# Refining a minibinder against an HTH domain-containing protein

The target is an HTH domain-containing protein from a Bacteroidota bacterium.

Target sequence: MNQQQRELVERIGVINEKLGLQPVAARVNALLLVSEKNRLTFDEIQEELQVSKSSVSNAINLLLSTGQIDYITLPGERKRYFRTNIEKWPRLIERLMDFAVMYRNLFREMMEMRHDKDPDFIRSVEGLIDFINRLLEEVPRMLNEYNQNRN

Starting binder: DDDDDDDDDDEERRRRVEQAAANLRQSHRNFNEAFREYKESDDDDEDERAFAFLAAVFSLYYFFSAMNLFLKAAKAAGMSKRERFSELLDILSN

Predicted complex (target, then binder):
């Protein structure tokens, strides 16, 4: 990669980090977006970012779990080639909504198991549930409007 | 199938739980910071508020993903549902 591309990776990485992605994962995601190769191996990612193997492994696992990246294998090779899923952004929003429902229900169940009555903790969890409920109402409305305007 | 493999597998599963818990604690802190910044954002600065909202939404998604990985690792390590939820509550209480 040339110097201009390396600078773009860092700028996108900073934005990703500000949006809550951990520092190495933020830069792995940015690298896969900027790279002229459509896919990179583990070793290529590590070499380009100059970070430890354990950091790259942790970052890749986090990004796979969010669906922001995936991988393919090539015939005759055992290496995994990682790539961005940015073009599948509607699926990422759907996964967020599925998680929101699942974890709102989980938080409700966990509150039943809590025996202490710490008011600050209760308010924090209720605030989180309220934010999730707002998200579950607004995002589907926005997606429905987007799809209707395209048609 | 080997007894030596069983001991190594248990240690490896424990390491995965510990790593997943560490990732979960970090993502929880990241979300709490983003959510606080959103709640404190200036209503009159639309760009600041929009970015703060996006940061809260994305950091929440990362938090959910870390939680999912923790629960899977804890289940694979043989923790009961009650043990997994109790540990999760401990992480989220800090």
């Amino acid at each position: 990669m040339n110097q201009q591309q390396r600078e773009l990776v860092e700028r996108i990485g900073v934005i990703n980090e500000k949006l809550g992605l951990q520092p190495v994962a933020a830069r792995v995601n940015a690298l896969l977006l900027v790279s002229e190769k459509n896919r990179l191996t583990f070793d290529e990612i590590q070499e380009e970012l100059q970070v430890s193997k354990s950091s790259v492994s942790n970052a890749i696992n986090l990004l796979l779990s969010t669906g922001q990246i995936d991988y393919i294998t090539l015939p005759g090779e055992r290496k995994r080639y990682f790539r961005t899923n940015i073009e599948k952004w509607p699926r990422l929003i759907e996964r967020l909504m599925d998680f929101a429902v699942m974890y709102r229900n989980l938080f409700r169940e966990m509150m039943e198991m809590r025996h202490d009555k710490d008011p600050d903790f209760i308010r924090s969890v209720e605030g989180l549930i309220d934010f999730i409920n707002r998200l579950l109402e607004e995002v589907p409305r926005m997606l429905n409007e987007y799809n209707q305007n395209r048609n | 199938d080997d007894d030596d493999d069983d001991d190594d597998d248990d240690e490896e599963r424990r390491r995965r739980v510990e790593q997943a818990a560490a990732n979960l604690r970090q993502s929880h802190r990241n979300f709490n910071e983003a959510f606080r910044e959103y709640k404190e954002s200036d209503d009159d600065d639309e760009d600041e508020r929009a970015f703060a909202f996006l940061a809260a939404v994305f950091s929440l998604y990362y938090f959910f993903s870390a939680m999912n990985l923790f629960l899977k690792a804890a289940k694979a390590a043989g923790m009961s549902k009650r043990e997994r939820f109790s540990e999760l509550l401990d992480i989220l209480s800090n």

All structures here are computed, as is every verdict on whether a change helps, harms or preserves binding; none was measured.

## Contacts along the binder's second and third helices

Under Phe51→Ile and Phe63→Leu, predicted binding is worse than for the starting binder, our first reference. In the reference, Phe51 lies against target Lys18 and Leu19, and Phe63 against target Phe107. Both replacements stay hydrophobic but give up a broad, flat ring, which may matter. The variant has no reliable modelled placement, so its contacts are unknown.

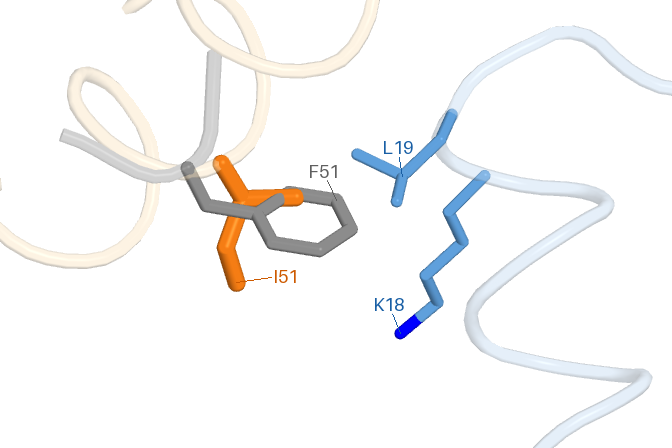
Phe51→Ile beside target Lys18 and Leu19, with the old side chain in gray, the new one in orange and target residues in blue. Dashes in these pictures mark polar contacts in a single prediction; the description keeps to bonds found in a majority of the models.

In the next step, Asn68→Ala, Phe85→Leu and Leu88→Phe weaken predicted binding. Asn68, on helix 2, hydrogen-bonds to target Tyr103, and alanine has no side-chain group for such a bond. On helix 3, Phe85 covers target Leu106, Met110 and Met113, while Leu88 also meets Met110. The new complex is too uncertain to single out a cause.

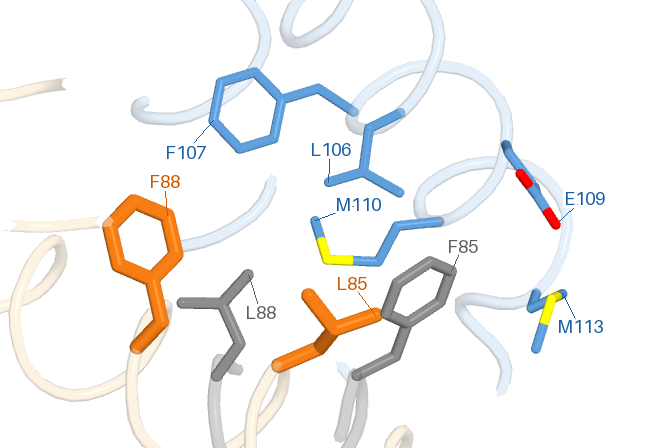
Phe85→Leu and Leu88→Phe near target Leu106, Met110 and Met113.

For Phe51→Tyr, Phe58→Leu and Leu60→Pro, the predicted effect is strongly unfavorable. Both phenylalanines rest on target Leu19, and Leu60 on target Phe131. No dependable pose emerges, but proline is a natural suspect: it lacks a backbone NH and could distort helix 2, which carries much of the interface.

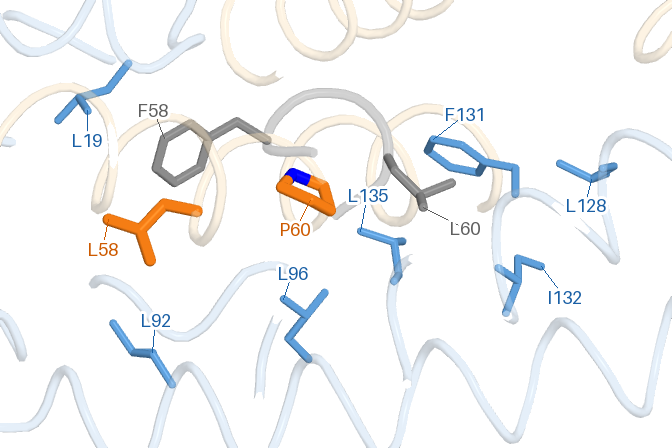
Phe58→Leu and Leu60→Pro, with target residues including Leu19 and Phe131.

With Asn68→Asp and Arg82→Lys, binding is predicted to improve. Asp68 keeps the hydrogen bonds to target Tyr103 and adds contact with target Phe99. Its carboxylate is a good acceptor for a tyrosine hydroxyl, a plausible source of the gain. Position 82 has no lasting target contact as either residue, though its contribution is not tested separately. Both substitutions enter the reference.

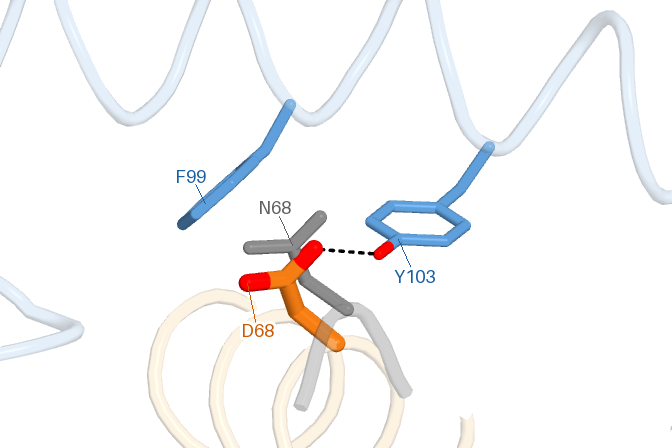
Asn68→Asp next to target Phe99 and Tyr103.

## The hydrophobic face of helices 1 and 2

Phe31→Val with Leu69→Ala greatly weakens predicted binding. Phe31, on helix 1, spans target Leu128 and Phe131, while Leu69 leans on target Asn61 and Ser65. Both replacements are smaller and probably leave gaps, although the variant cannot be placed with confidence.

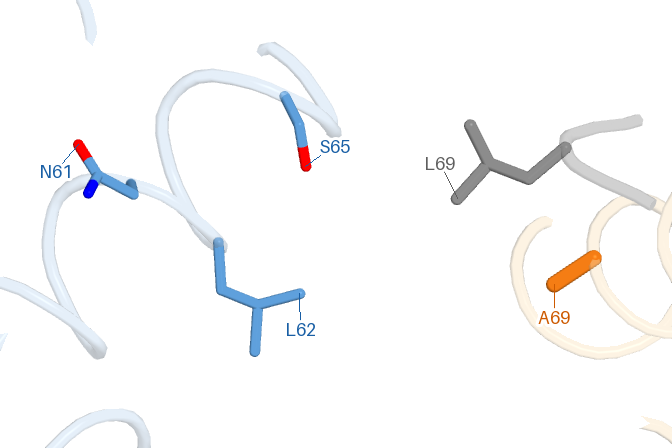
Leu69→Ala facing target Asn61, Leu62 and Ser65.

The combination Val57→Ile, Phe58→Arg and Phe64→Ile is also computed to be highly unfavorable. Val57 only grazes the target, but Phe64 nestles among target Leu96, Phe99, Ala100, Tyr103 and Ile132. Isoleucine may fill that pocket poorly, and arginine brings a charge to a position facing target Leu19. Without a trustworthy pose, both explanations remain inferences.

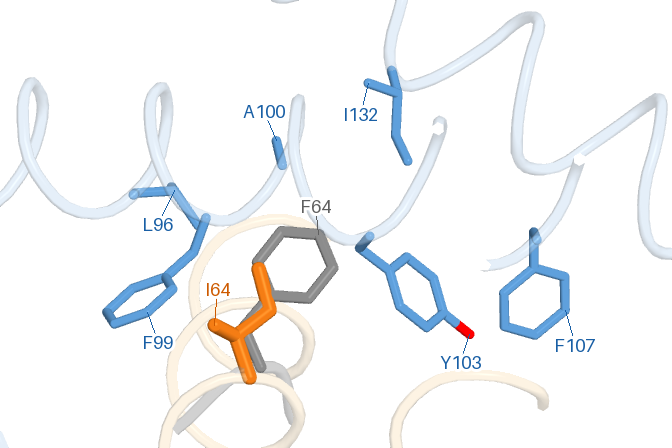
Phe64→Ile among target Leu96, Phe99, Ala100, Tyr103 and Ile132.

## The patch around target Met110

Under Phe51→Met and Phe85→Thr, modelled binding is worse. Met51 loses target Lys18 and merely brushes Leu19. Small, polar Thr85 holds none of the phenylalanine's contacts with target Leu106, Glu109, Met110 and Met113. Binder Asn23 also loses its hydrogen bonds to target Gln22 and Asn58. Thinner packing at two separate patches probably accounts for the decline.

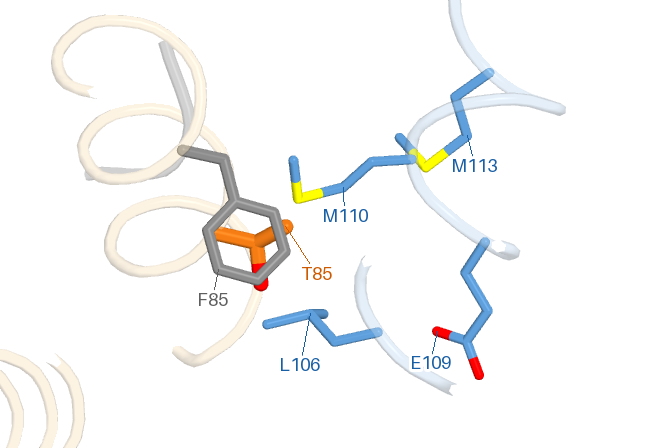
Phe85→Thr opposite target Leu106, Glu109, Met110 and Met113.

Lys81→Ile, Phe85→Leu and Leu88→Tyr sharply weaken predicted binding. Ile81 cannot form lysine's salt bridge with target Glu109, Leu85 makes no steady contact, and Tyr88 lies against target Phe107 instead of Met110. Helix 3 thus seems to lose much of its hold. On helix 1, Asn30 gains contacts with target Lys18 and Leu19, while Gln19 and Asn23 lose theirs.

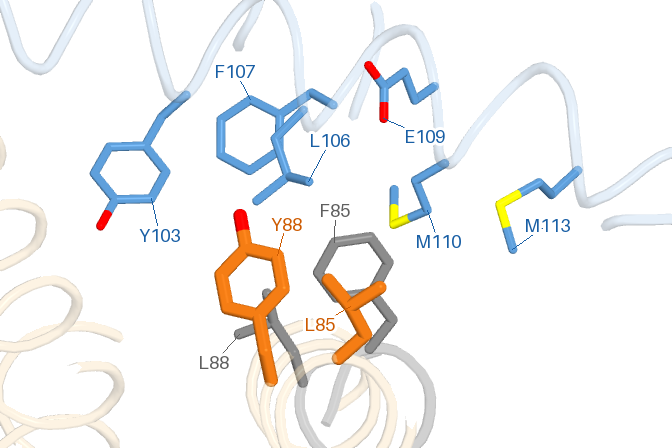
Phe85→Leu and Leu88→Tyr near target Leu106, Phe107, Glu109 and Met110.

For Phe85→Tyr and Leu88→Asn, the expected effect on binding is unfavorable. Both new residues keep their predecessors' partners, so the local contacts do not explain it. Burying polar groups beside target Met110 may cost more than it returns. Farther away, binder Tyr61 loses a hydrogen bond to target Arg95.

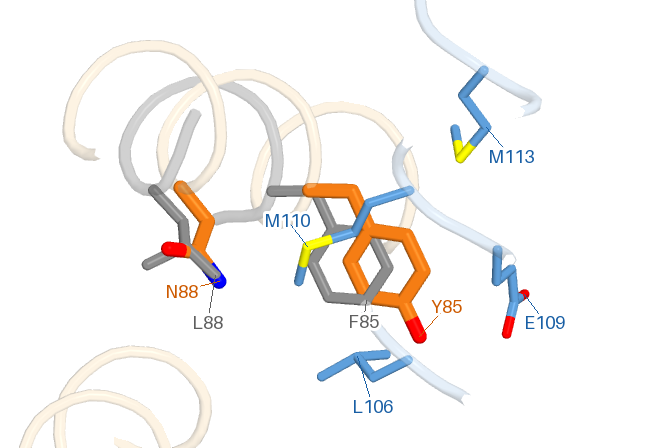
Phe85→Tyr and Leu88→Asn against target Leu106, Glu109, Met110 and Met113.

## Around target Leu19 to Gln22, and the Phe99 pocket

Under Gln26→Tyr and Phe58→Met, predicted binding is better. Tyr26 still meets target Gln22, now with a broad ring, and Met58 still meets target Leu19. Binder Leu54 joins the packing on Leu19, perhaps because flexible methionine lets its neighbors settle closer. Binder Asn23 rearranges its hydrogen bonding to Gln22, and both it and Gln19 let go of target Asn58. Neither substitution can be credited alone, and both are carried into the reference.

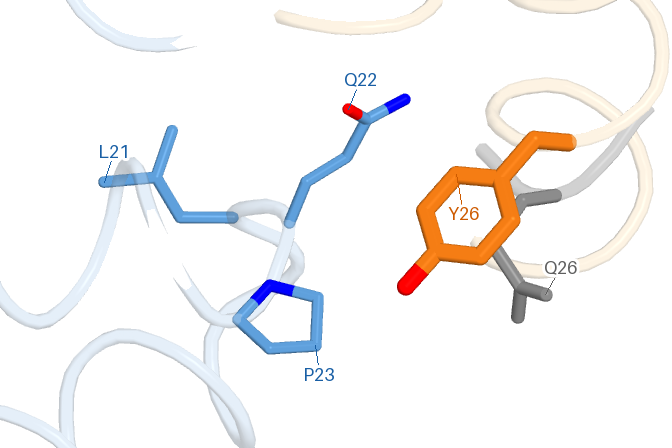
Gln26→Tyr beside target Leu21, Gln22 and Pro23.

Asn30→Ala and Phe64→Val greatly weaken modelled binding. Ala30 gives up a hydrogen bond to the backbone of target Gly20. Val64 still reaches target Phe99 and Tyr103 but no longer Leu96, Ala100 or Ile132, suggesting an underfilled pocket. Binder Tyr26 picks up contacts with target Glu17, Gly20 and Leu21, while Phe51 comes away from target Lys18 and Leu19.

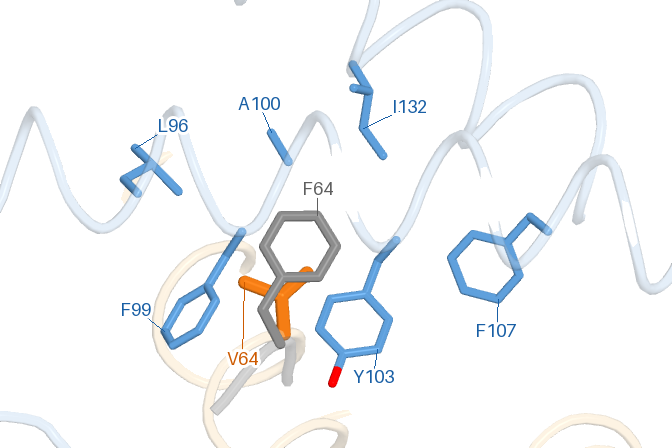
Phe64→Val among target Leu96, Phe99, Ala100, Tyr103 and Ile132.

The predicted effect of Phe35→Tyr and Tyr62→Ser is unfavorable. Tyr35 keeps the contact with target Phe131. Tyr62 had covered target Gly20, Leu21, Thr66 and Gln68 and hydrogen-bonded to Gln68, whereas Ser62 offers only a hydrogen bond to the Gly20 backbone. That seems a poor trade for a ring. Binder Ser59 and Tyr61 also lose hydrogen bonds, although Gln19 and Asn23 regain target Asn58.

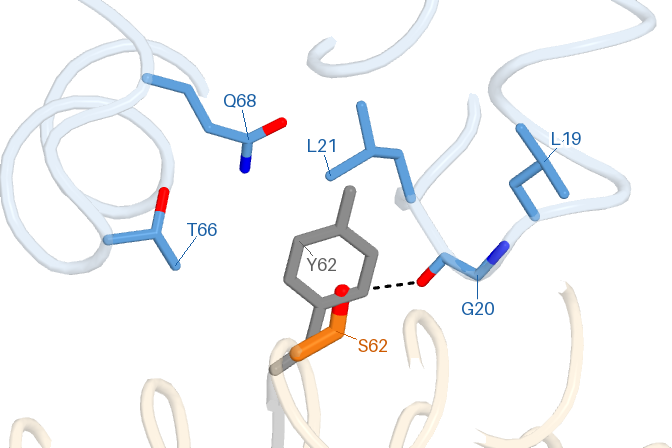
Tyr62→Ser near target Gly20, Leu21, Thr66 and Gln68.

Under Arg14→Gln, Ala22→Tyr and Glu46→Arg, predicted binding is essentially unaffected, and the reference stays. None of these positions held a steady target contact, and afterward only Tyr22 skims target Gln22. Binder Gln19 and Asn23 again reach target Asn58 without evident benefit, which suggests those contacts count for little.

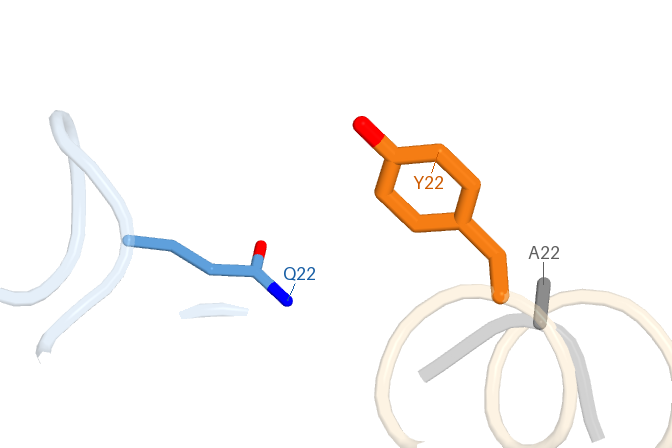
Ala22→Tyr beside target Gln22.

## The surfaces around target Phe131 and Leu106

Phe35→Tyr, Val57→Ile and Leu60→Lys markedly weaken predicted binding. Phe35 and Leu60 both press on target Phe131, and Val57 lightly touches the same hydrophobic surface. Lysine would bring a charge that is costly to bury there, but the model gives no secure pose to confirm this.

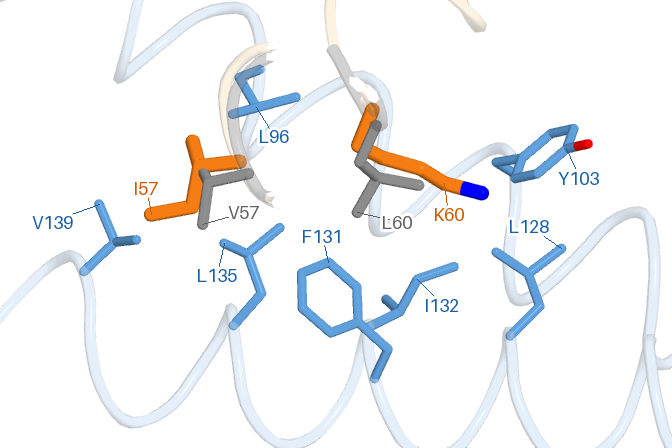
Val57→Ile and Leu60→Lys near target Leu96, Leu128, Phe131 and Leu135.

For Phe53→Gly, Ala55→Leu and Phe64→Val, the computed effect is strongly unfavorable. Glycine removes a ring from target Phe131 and tends to loosen helices, leucine may crowd target Leu19 where alanine fits, and valine again shrinks the pocket residue. The complex is too uncertain to separate these possibilities.

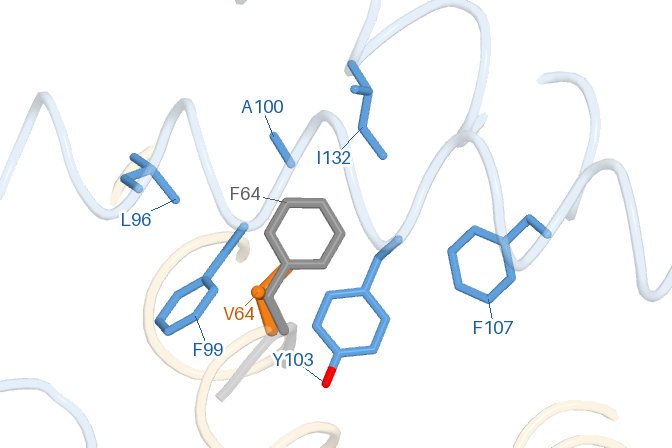
Phe64→Val in the pocket lined by target Leu96, Phe99, Tyr103 and Ile132.

With Ser65→Val, Phe85→Ile and Leu89→Met, binding is predicted to be better. Binder Ser65 made only glancing contacts, whereas Val65 sits against target Ser65 and Thr66. Ile85 retains target Leu106 and Met113 but drops Glu109 and Met110, and Met89 keeps leucine's partners, target Met110 and Phe121. Binder Leu92 loses target Phe107. The added packing at position 65 may outweigh these losses, though no variant isolates it. All three substitutions are kept.

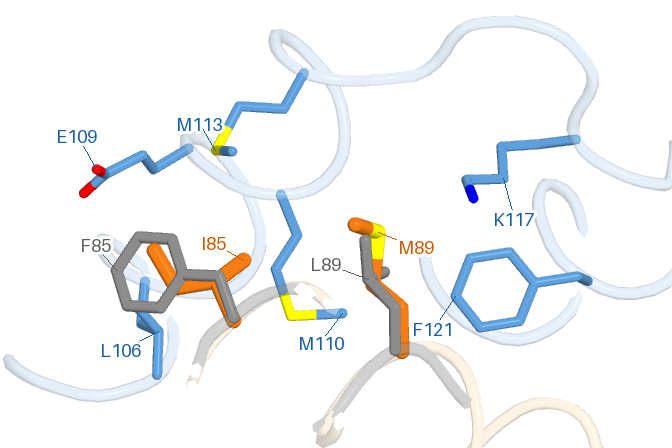
Phe85→Ile and Leu89→Met near target Leu106, Met110, Met113 and Phe121.

## What this target wants from a binder

The best design combines Gln26→Tyr, Phe58→Met, Ser65→Val, Asn68→Asp, Arg82→Lys, Phe85→Ile and Leu89→Met. It is predicted to bind far better than the start, with a confidently modelled interface.

Final binder: DDDDDDDDDDEERRRRVEQAAANLRYSHRNFNEAFREYKESDDDDEDERAFAFLAAVMSLYYFFVAMDLFLKAAKAAGMSKKERISELMDILSN

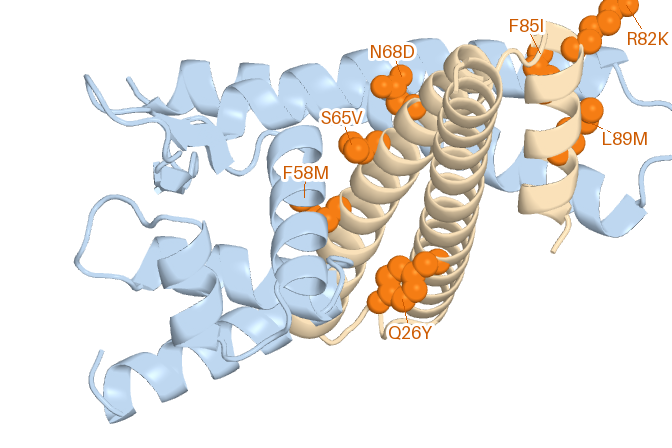
The final complex, with the target in pale blue, the binder in pale orange and the changed side chains as orange spheres.

Because every step changed several residues, preferences at single positions are inferences. The predictions favor a largely hydrophobic helix 2, with Phe64 filling the pocket by target Phe99 and Tyr103. Beside it, Tyr61 and Tyr62 combine ring packing with hydrogen bonds, Val65 adds compact packing, and Asp68 hydrogen-bonds to target Tyr103.

On the flanks, they favor nonpolar cover: binder Phe31, Phe35, Phe53 and Leu60 on target Phe131, and binder Phe51, Leu54, Ala55 and Met58 on target Leu19, with Tyr26 against nearby target Gln22. On helix 3, Ile85, Leu88 and Met89 suit the target's methionine-rich patch, while Lys81 pairs with target Glu109. Position 85 need not be aromatic, but size alone is no guide, since both designs with leucine there fared worse.

The predictions argue against shrinking binder Phe31, Tyr62 or Phe64, putting polar or charged groups on the hydrophobic patches, and introducing proline or glycine into helix 2.